# Antibody Fv design against a DUF3977 family protein

Target, a DUF3977 family protein from Paenibacillaceae (residues unprefixed): MKYIEAGIGNRWWLRTEIEHADGTEEERRGAVGPIRIRSLYVRLWIGRRVYILDTRDGWKSGRKRQKRFKLVLGLCSF

Starting Fv (heavy chain H:, light chain L:, each numbered sequentially): VH: EVQLLESGGGLVQPGGSLRLSCAASGFTFDSYTMSWVRQAPGKGLEWVSTISYNGDYTYDAESVKGRFTISRDNSKNTLYLQMNSLRAEDTAVYYCAKDGRPFPRGYGIYEHIPWGQGTLVTVSS VL: QSALTQPRSVSGSPGQSVTISCTGTRSDVGNLKYVSWYQQHPGKAPKVIIYDDSRRPSGVPDRFSGSKSGNTASLTISGLQAEDEADYYCSARVKLQLLFGGGTKVTVL

The predicted pose of the binder on its target:
């Protein structure tokens, strides 16, 4: 799967994380194709909480130890 | 509500075959790499086989390579293990499991999926 | 054979802390990734008590803690209670392989 992300508050503003089908993982700068859309998502770290809304997987939340503000708009591709 | 339910175990003679099933519910099954793990009576946990989220890649433990075939049907949210040429040493409780990788990767949010109760396979003459 | 090495047993008195190590023995494993810890009481299925190296599922007491450094992970049980007497397994992922430790029996004295 590929995770193409545009972010605010991170050290990157556009990246792609790739999980290869053989289980190897990598991160690349920019948007990396080809794209077979699985879902779109938004992730918000505000205060000590992280929220994610994914068009396929629905709503998830978690806690963090640090207070931050980070916003990510993401595309999950097969 | 999140469940993994193993079935298809039973008593079989050496050289026989069985097909195990694992029904998944309450989560997005086709997003996760899945594994079979077994435990022989009085023994530890042993990894058996893994299949990628889309089914394109499989890895088998040396002890079962060529005899067992992992598969999945993402339209039915079901994981399978076809076991052929069974040996007494294959006697165990078989569990299906999701791997420990977070979803989505790198976010610190993790969908915990508990193991089921397993299905017992007994290989005896 | 286990790809992750655990001590066969550890013991402690109620209220003490015990630590279980989990060490990768193969050089191609590298640093451990996605470490999980499982608790198993006799006759029961394994229960996840730690995932993603150090996180606890809902319902697991905070006296269970996990840590990881390089090729070694640790589970610490503080404030040991009689109900903590069980077998404990570690796991880690290398590509598509799910590696398990040989298990550690925790005895509460």
């Amino acid at each position: 799967m590929k995770y193409i992300e545009a972010g605010i508050g991170n050290r990157w503003w556009l990246r792609t994380e790739i999980e290869h089908a053989d289980g190897t993982e990598e991160e690349r700068r920019g948007a990396v194709g080809p794209i077979r859309i699985r879902s779109l998502y938004v992730r918000l770290w505000i205060g000590r909480r992280v929220y994610i809304l994914d068009t396929r997987d629905g709503w998830k939340s978690g806690r963090k130890r640090q207070k931050r503000f980070k916003l990510v708009l993401g595309l999950c591709s097969f | 509500e999140v469940q993994l339910l193993e079935s298809g175990g039973g008593l079989v003679q050496p050289g026989g075959s069985l097909r195990l099933s694992c029904a998944a519910s309450g989560f997005t099954f086709d997003s996760y790499t899945m594994s079979w793990v077994r435990q022989a009576p009085g023994k530890g946990l042993e990894w058996v086989s893994t299949i990628s989220y889309n089914g394109d890649y499989t890895y088998d433990a040396e002890s079962v390579k060529g005899r067992f075939t992992i598969s999945r049907d993402n339209s039915k949210n079901t994981l399978y293990l076809q076991m052929n040429s069974l040996r007494a040493e294959d006697t165990a409780v078989y569990y299906c499991a999701k791997d420990g990788r977070p979803f989505p990767r790198g976010y610190g949010i993790y969908e915990h999926i508990p193991w089921g109760q397993g299905t017992l396979v007994t290989v005896s003459s | 054979q286990s790809a992750l090495t655990q001590p066969r047993s550890v013991s402690g008195s109620p209220g003490q802390s015990v630590t279980i190590s989990c060490t990768g023995t193969r050089s191609d494993v590298g640093n451990l990734k996605y470490v999980s810890w499982y608790q198993q009481h006799p006759g029961k299925a394994p229960k996840v008590i730690i995932y993603d190296d150090s996180r606890r599922p809902s319902g697991v007491p905070d006296r269970f803690s996990g840590s990881k450094s390089g090729n070694t992970a640790s589970l610490t049980i503080s404030g040991l209670q009689a109900e903590d007497e069980a077998d404990y397994y570690c796991s880690a992922r290398v590509k598509l392989q799910l590696l398990f430790g040989g298990g550690t029996k925790v005895t509460v004295l």

All structures and binding changes are computational predictions, not experimental observations.

Candidate 1. H:R105K and H:I109L alter CDR-H3, where H:Arg105 forms salt bridges with Glu17 and Glu25, and H:Ile109 lies against Val50, Ile52, Lys60 and Ser61. For this variant, the predicted strength of binding grows, and it replaces the starting Fv as the working design. The lysine keeps only the Glu25 bridge and the leucine loses Lys60, so the contacts do not explain the gain.

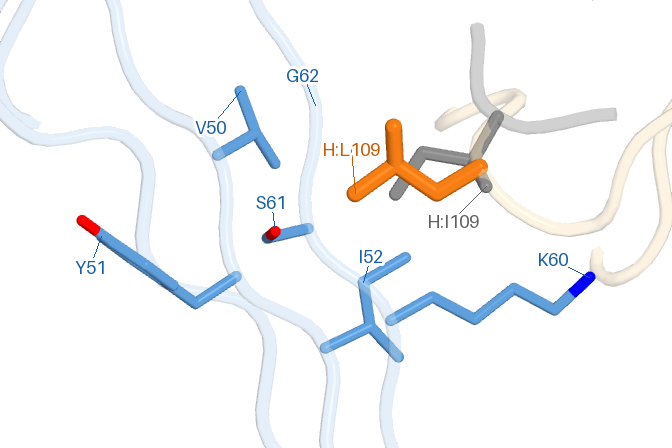
H:I109L beside Val50, Ile52, Lys60 and Ser61, with the old side chain gray, the new one orange and target residues blue. Only one of the repeated predictions is pictured each time, with dashes for its possible hydrogen bonds; only those that persist from model to model count as bonds in the text.

Candidate 2. H:T33A changes a CDR-H1 threonine that grazes Glu19, and L:K95G removes a CDR-L3 side chain resting on Gly23 and Thr24. The variant is predicted to be a worse binder than the working design. H:Ala33 has no lasting contact, L:Gly95 only skims the target, and H:Tyr53 loses its hydrogen bond to the Met1 backbone. Shortening these side chains may remove useful support.

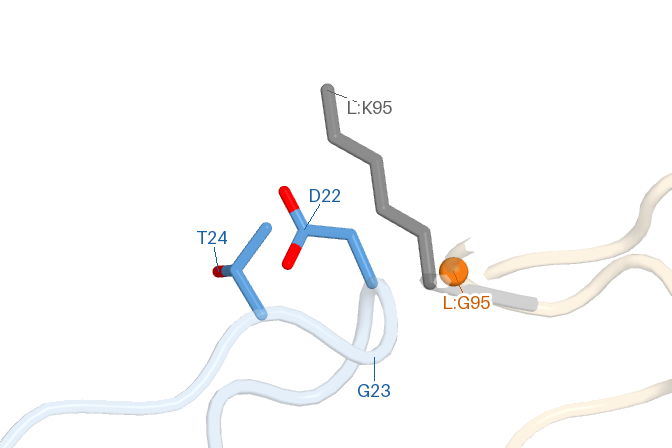
L:K95G with Asp22, Gly23 and Thr24.

Candidate 3. H:G108F adds a ring at a CDR-H3 position with no stable target contact. The computed consequence is weakened binding. The phenylalanine finds no partner either, and while H:Phe103 gains Ile18, H:Lys105 loses its bridge to Glu25. In this version of the loop, the bulk probably disturbs its neighbours for little return.

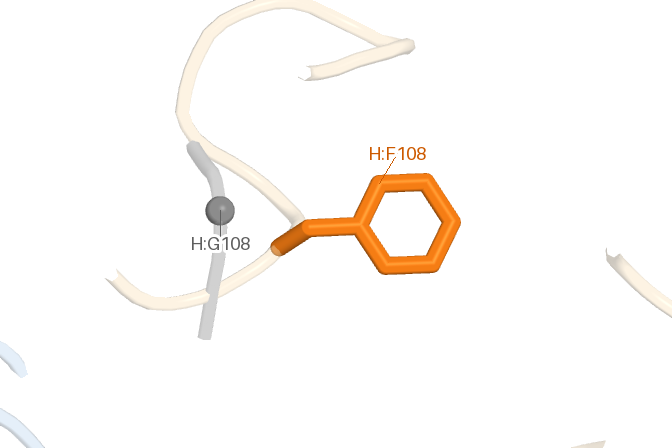
H:G108F, with no target residue near enough to be drawn.

Candidate 4. H:Y57F in CDR-H2 accompanies H:R101G and H:Y110L in CDR-H3. H:Tyr57 rests on Ala21 and Asp22, H:Arg101 pairs with Glu19 and Glu25, and H:Tyr110 lies against Ile52, Asp57 and Lys60. The modelled binding call is a loss. The complex cannot be placed reliably, so new contacts are unknown. Removing the arginine's salt bridges is a plausible cause, but is not tested alone.

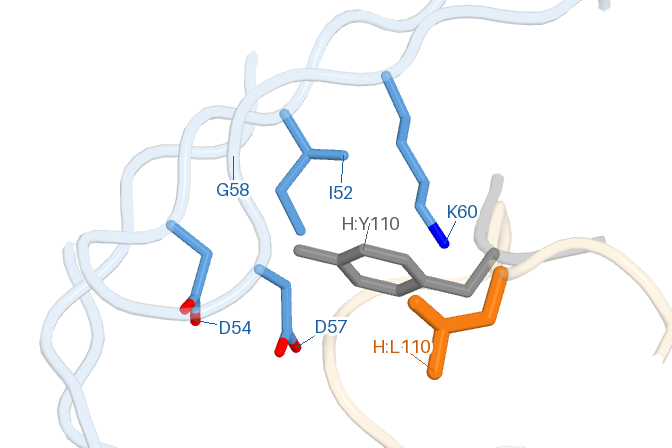
H:Y110L with Ile52, Asp57 and Lys60.

Candidate 5. H:S31Y replaces a CDR-H1 serine hydrogen-bonded to Arg38, and H:N54K a CDR-H2 asparagine that brushes Ala21. For this variant, the expected strength of binding shrinks. H:Tyr31 hydrogen-bonds to Arg38 and Asp57, and H:Lys54 just reaches Phe78. However, the binder shifts, H:Thr28 loses its bonds to Arg38 and Asp57, and H:Ser52 leaves Ala21. The new contacts appear to displace existing ones.

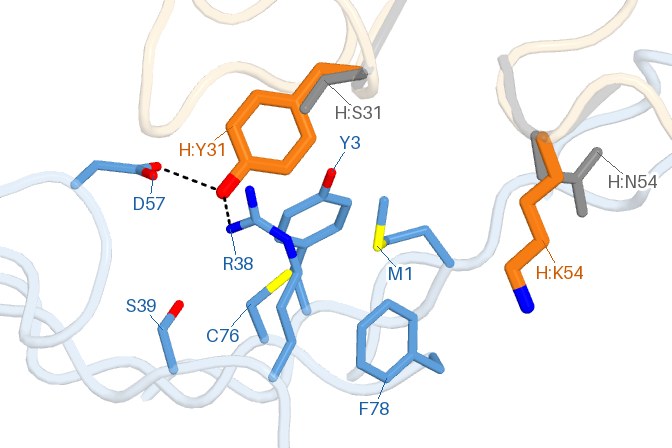
H:S31Y and H:N54K with Arg38, Asp57 and Phe78, the old binder laid onto the new pose.

Candidate 6. H:T28D changes a CDR-H1 threonine that hydrogen-bonds to Arg38 and Asp57 and leans on Arg56. The variant is predicted to be a far worse binder than the working design. No dependable bound structure emerges. Despite the nearby arginines, a carboxylate may be repelled by Asp57, and it cannot donate a hydrogen bond as the hydroxyl can.

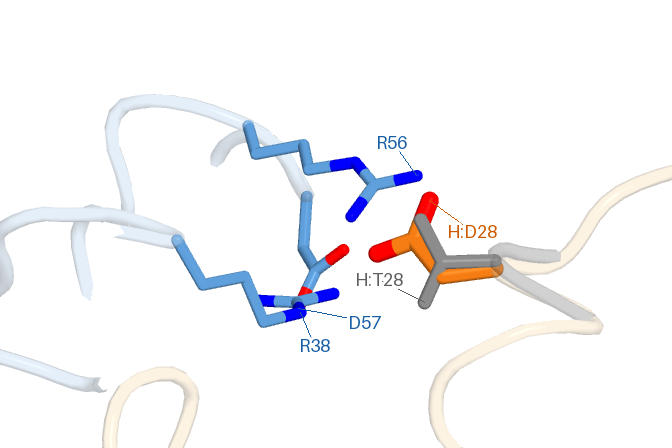
H:T28D with Arg38, Arg56 and Asp57, the variant laid onto the earlier pose.

Candidate 7. H:Y57W, H:Y107E and L:Y34W replace tyrosines in separate loops. H:Tyr57 covers Ala21 and Asp22, H:Tyr107 in CDR-H3 meets Tyr41, Arg43 and Ile52, and L:Tyr34 in CDR-L1 hydrogen-bonds to Glu25. The computed consequence is greatly weakened binding. The geometry is too uncertain to assign contacts. Crowding by the tryptophans or an unsuitable negative charge at H:107 could contribute.

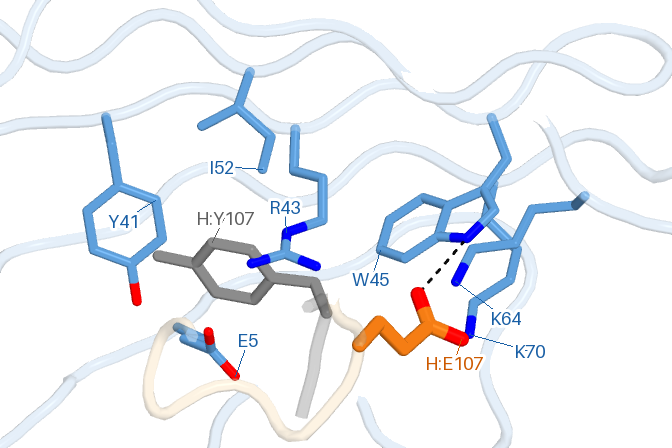
H:Y107E with Glu5, Tyr41, Arg43 and Ile52.

Candidate 8. H:D30Y replaces a CDR-H1 aspartate salt-bridged to Arg56, and H:G106D a CDR-H3 glycine in marginal contact with Arg43. The modelled binding call is a loss. With no trustworthy pose, the cause stays open. Aspartate may restrict a loop that glycine leaves flexible, but the two mutations cannot be separated here.

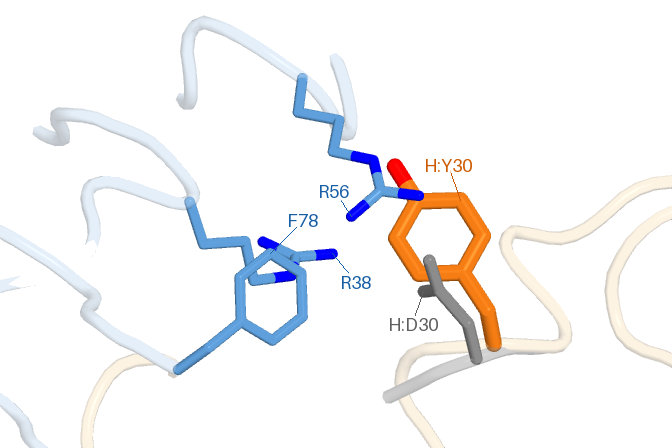
H:D30Y with Arg38, Arg56 and Phe78, the variant laid onto the earlier pose.

Candidate 9. H:T33Y, H:Y57V and L:Y34I change the threonine that grazes Glu19, the tyrosine on Ala21 and Asp22, and the tyrosine bonded to Glu25. For this variant, the predicted strength of binding shrinks sharply. The binder's placement is unresolved. Valine offers less surface than a ring and isoleucine lacks a hydroxyl for Glu25, so either could matter, as could bulk at H:33.

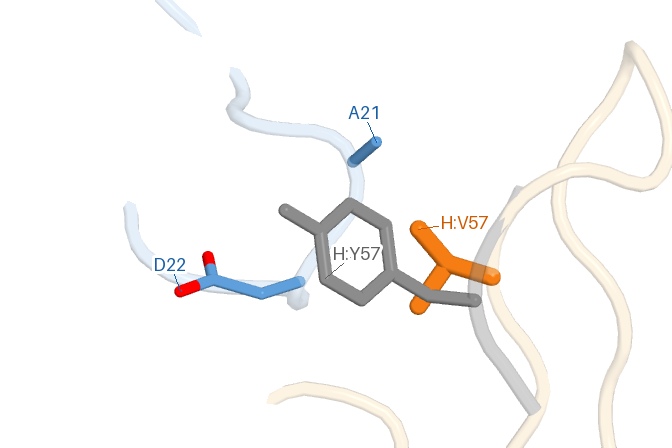
H:Y57V with Ala21 and Asp22, the variant laid onto the earlier pose.

Candidate 10. H:F103K, H:G106Y and H:Y107R all fall in CDR-H3. H:Phe103 lies on Tyr3 and Arg38, H:Gly106 brushes Arg43, and H:Tyr107 meets Tyr41, Arg43 and Ile52. The variant is predicted to be a better binder than the working design, and all three mutations are carried forward. In a shifted pose, H:Lys103 bridges to Glu19, H:Tyr106 covers Ile52 and Lys60, and H:Arg107 bridges to Glu17, though close to the like charges of Arg15 and Arg43. H:Lys105 trades Glu25 for Tyr3, and the H:Pro104 backbone bonds to Arg43. Pairing with the strand glutamates while keeping a ring on Ile52 probably outweighs the repulsion.

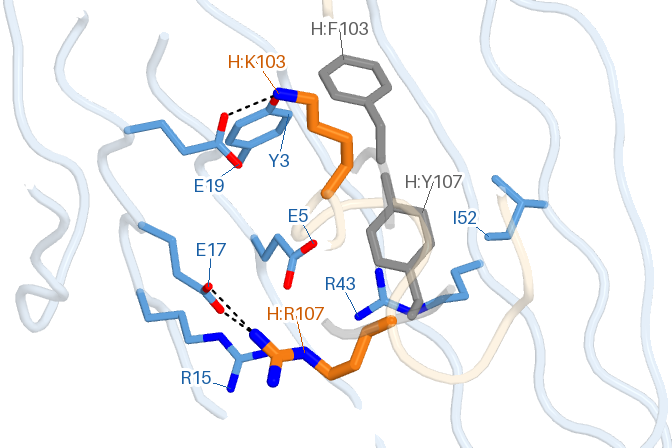
H:Y107R and H:F103K with Tyr3, Arg15, Glu17, Glu19 and Arg43.

Candidate 11. H:D30Y returns, this time with H:Y110P. H:Asp30 now bridges to Arg38 and Arg56, while H:Tyr110 has no persistent contact. The computed consequence is strengthened binding, and both mutations join the working design. H:Tyr30 lies along those arginines and hydrogen-bonds to Arg56 and Asp57, while H:Thr28 loses its Asp57 bond and H:Pro110 grazes Lys60. The ring may repay the lost salt bridges, or proline may stiffen CDR-H3. The contrast with candidate 8 suggests that the partner mutation or the surrounding design matters.

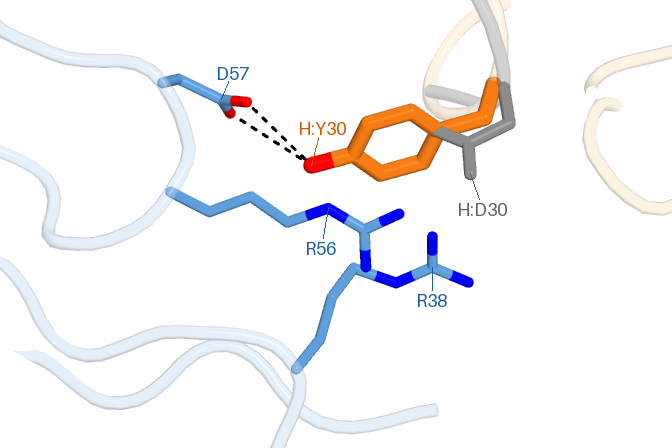
H:D30Y with Arg38, Arg56 and Asp57.

Candidate 12. H:Y30H replaces the tyrosine on Arg38, Arg56 and Asp57. H:P104E replaces a CDR-H3 proline that sits against Tyr3 and Glu17, its backbone bonded to Arg43. The modelled binding call is a large loss. The binder moves, H:His30 scarcely reaches Arg38 and Asp57, and H:Glu104 pairs with Lys64. That bridge apparently cannot offset the lost packing, which includes H:Ser52 and H:Tyr53 on Ala21.

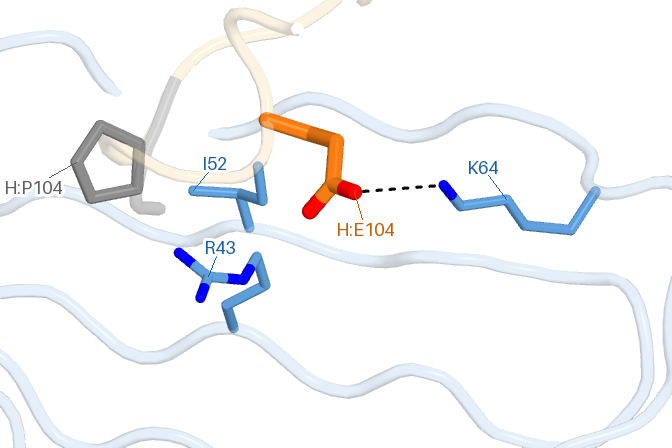
H:P104E with Arg43, Ile52 and Lys64, the old binder laid onto the new pose.

Candidate 13. H:K103F restores the original phenylalanine in place of the lysine paired with Glu19. For this variant, the expected strength of binding shrinks. The ring makes only glancing contact with Tyr3 and Glu19, and H:Ser52 leaves Ala21. This single mutation supports a contribution from the lysine itself, most likely through its salt bridge.

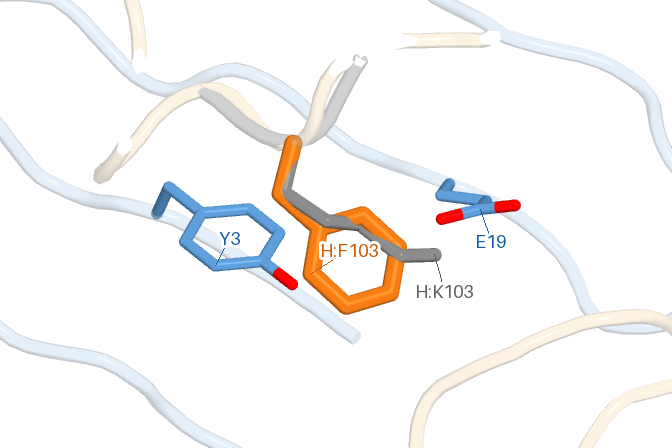
H:K103F with Tyr3 and Glu19.

Candidate 14. L:L96E changes a CDR-L3 leucine resting on Asp22 and Gly23. The variant is predicted to be a far worse binder than the working design. The glutamate still meets Asp22, but L:Tyr34 loses its packing against Glu25, L:Lys95 leaves Thr24, and H:Tyr53 loses its Met1 hydrogen bond. Repulsion from this acidic turn probably loosens the surrounding interface.

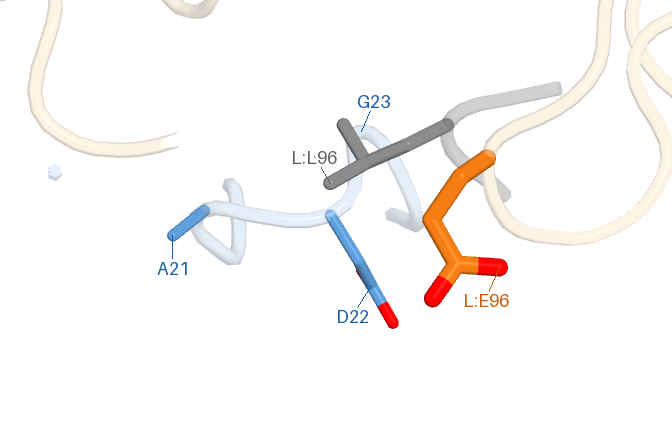
L:L96E with Ala21, Asp22 and Gly23.

Candidate 15. H:S31Y replaces a serine now skimming Met1 and Glu19, and H:Y106K the tyrosine on Ile52 and Lys60. The computed consequence is greatly weakened binding. In an altered pose, H:Lys106 bridges to Glu5 and Glu17 near Arg15, and H:Tyr31 bonds to Asp57. H:Tyr30 loses its Arg38 packing and Arg56 bond, and H:Thr28 leaves Asp57. As in candidate 5, tyrosine at H:31 may displace its neighbours, and losing the ring on Ile52 could add to the cost.

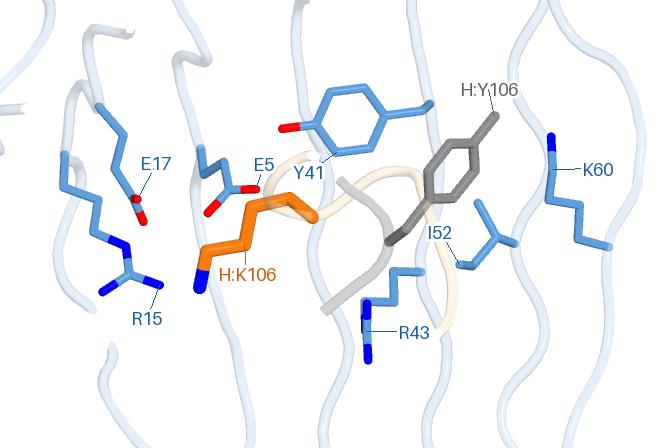
H:Y106K with Glu5, Arg15, Glu17, Ile52 and Lys60.

Candidate 16. H:G108F is repeated in the remodelled CDR-H3, where the glycine lightly touches Lys64. The modelled binding call is a gain, and the mutation is kept. H:Phe108 settles against Trp45, although H:Leu109 loses contact with Lys60. Unlike in candidate 3, the ring has an aromatic partner, probably because the intervening mutations reposition the loop.

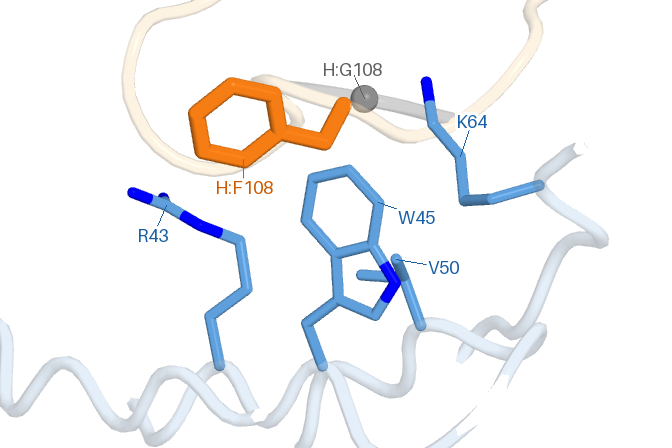
H:G108F with Arg43, Trp45, Val50 and Lys64.

Candidate 16 is the best design overall, carrying H:D30Y, H:F103K, H:R105K, H:G106Y, H:Y107R, H:G108F, H:I109L and H:Y110P with an unchanged light chain. It is predicted to bind far better than the starting Fv, with moderate confidence in the interface.

Final design: VH: EVQLLESGGGLVQPGGSLRLSCAASGFTFYSYTMSWVRQAPGKGLEWVSTISYNGDYTYDAESVKGRFTISRDNSKNTLYLQMNSLRAEDTAVYYCAKDGRPKPKYRFLPEHIPWGQGTLVTVSS VL: QSALTQPRSVSGSPGQSVTISCTGTRSDVGNLKYVSWYQQHPGKAPKVIIYDDSRRPSGVPDRFSGSKSGNTASLTISGLQAEDEADYYCSARVKLQLLFGGGTKVTVL

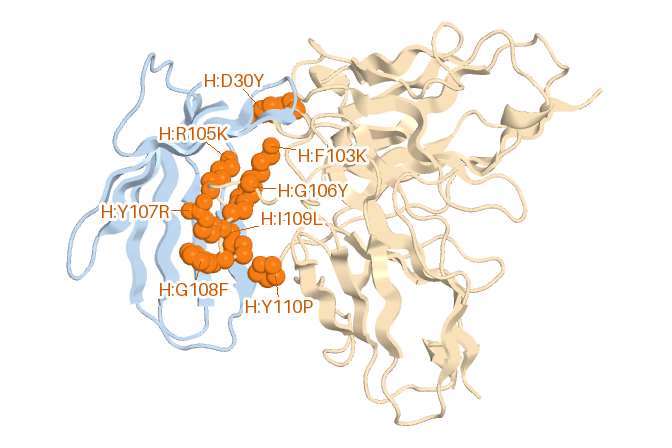
The final complex, with the target pale blue, the binder pale orange and side chains that differ from the start as orange spheres.

The predictions favor a CDR-H3 that combines positive charge with hydrophobic packing. H:Arg101 pairs with Glu25, H:Lys103 with Glu19, H:Lys105 with Asp54 and Asp57, and H:Arg107 with Glu5 and Glu17. Among them, H:Pro104 meets Tyr3, H:Tyr106 and H:Leu109 cover the patch around Ile52, and H:Phe108 reaches Trp45. Of these, only H:Lys103 and H:Phe108 are supported by single mutations, the latter only in the remodelled design.

Around this loop, the favored design keeps neutral hydrogen-bonding side chains, H:Thr28 and H:Tyr30, near Asp57. H:Tyr53, H:Tyr57, L:Tyr34, L:Lys95 and L:Leu96 supply rings and long side chains along Ala21 to Glu25. The predictions disfavor acidic residues at H:28 and L:96, each beside a target aspartate. On the weaker evidence of combined mutations, they also disfavor acids at H:104, H:106 and H:107, tyrosine at H:31, glycine at H:101 or L:95, and replacing H:Tyr57 or L:Tyr34.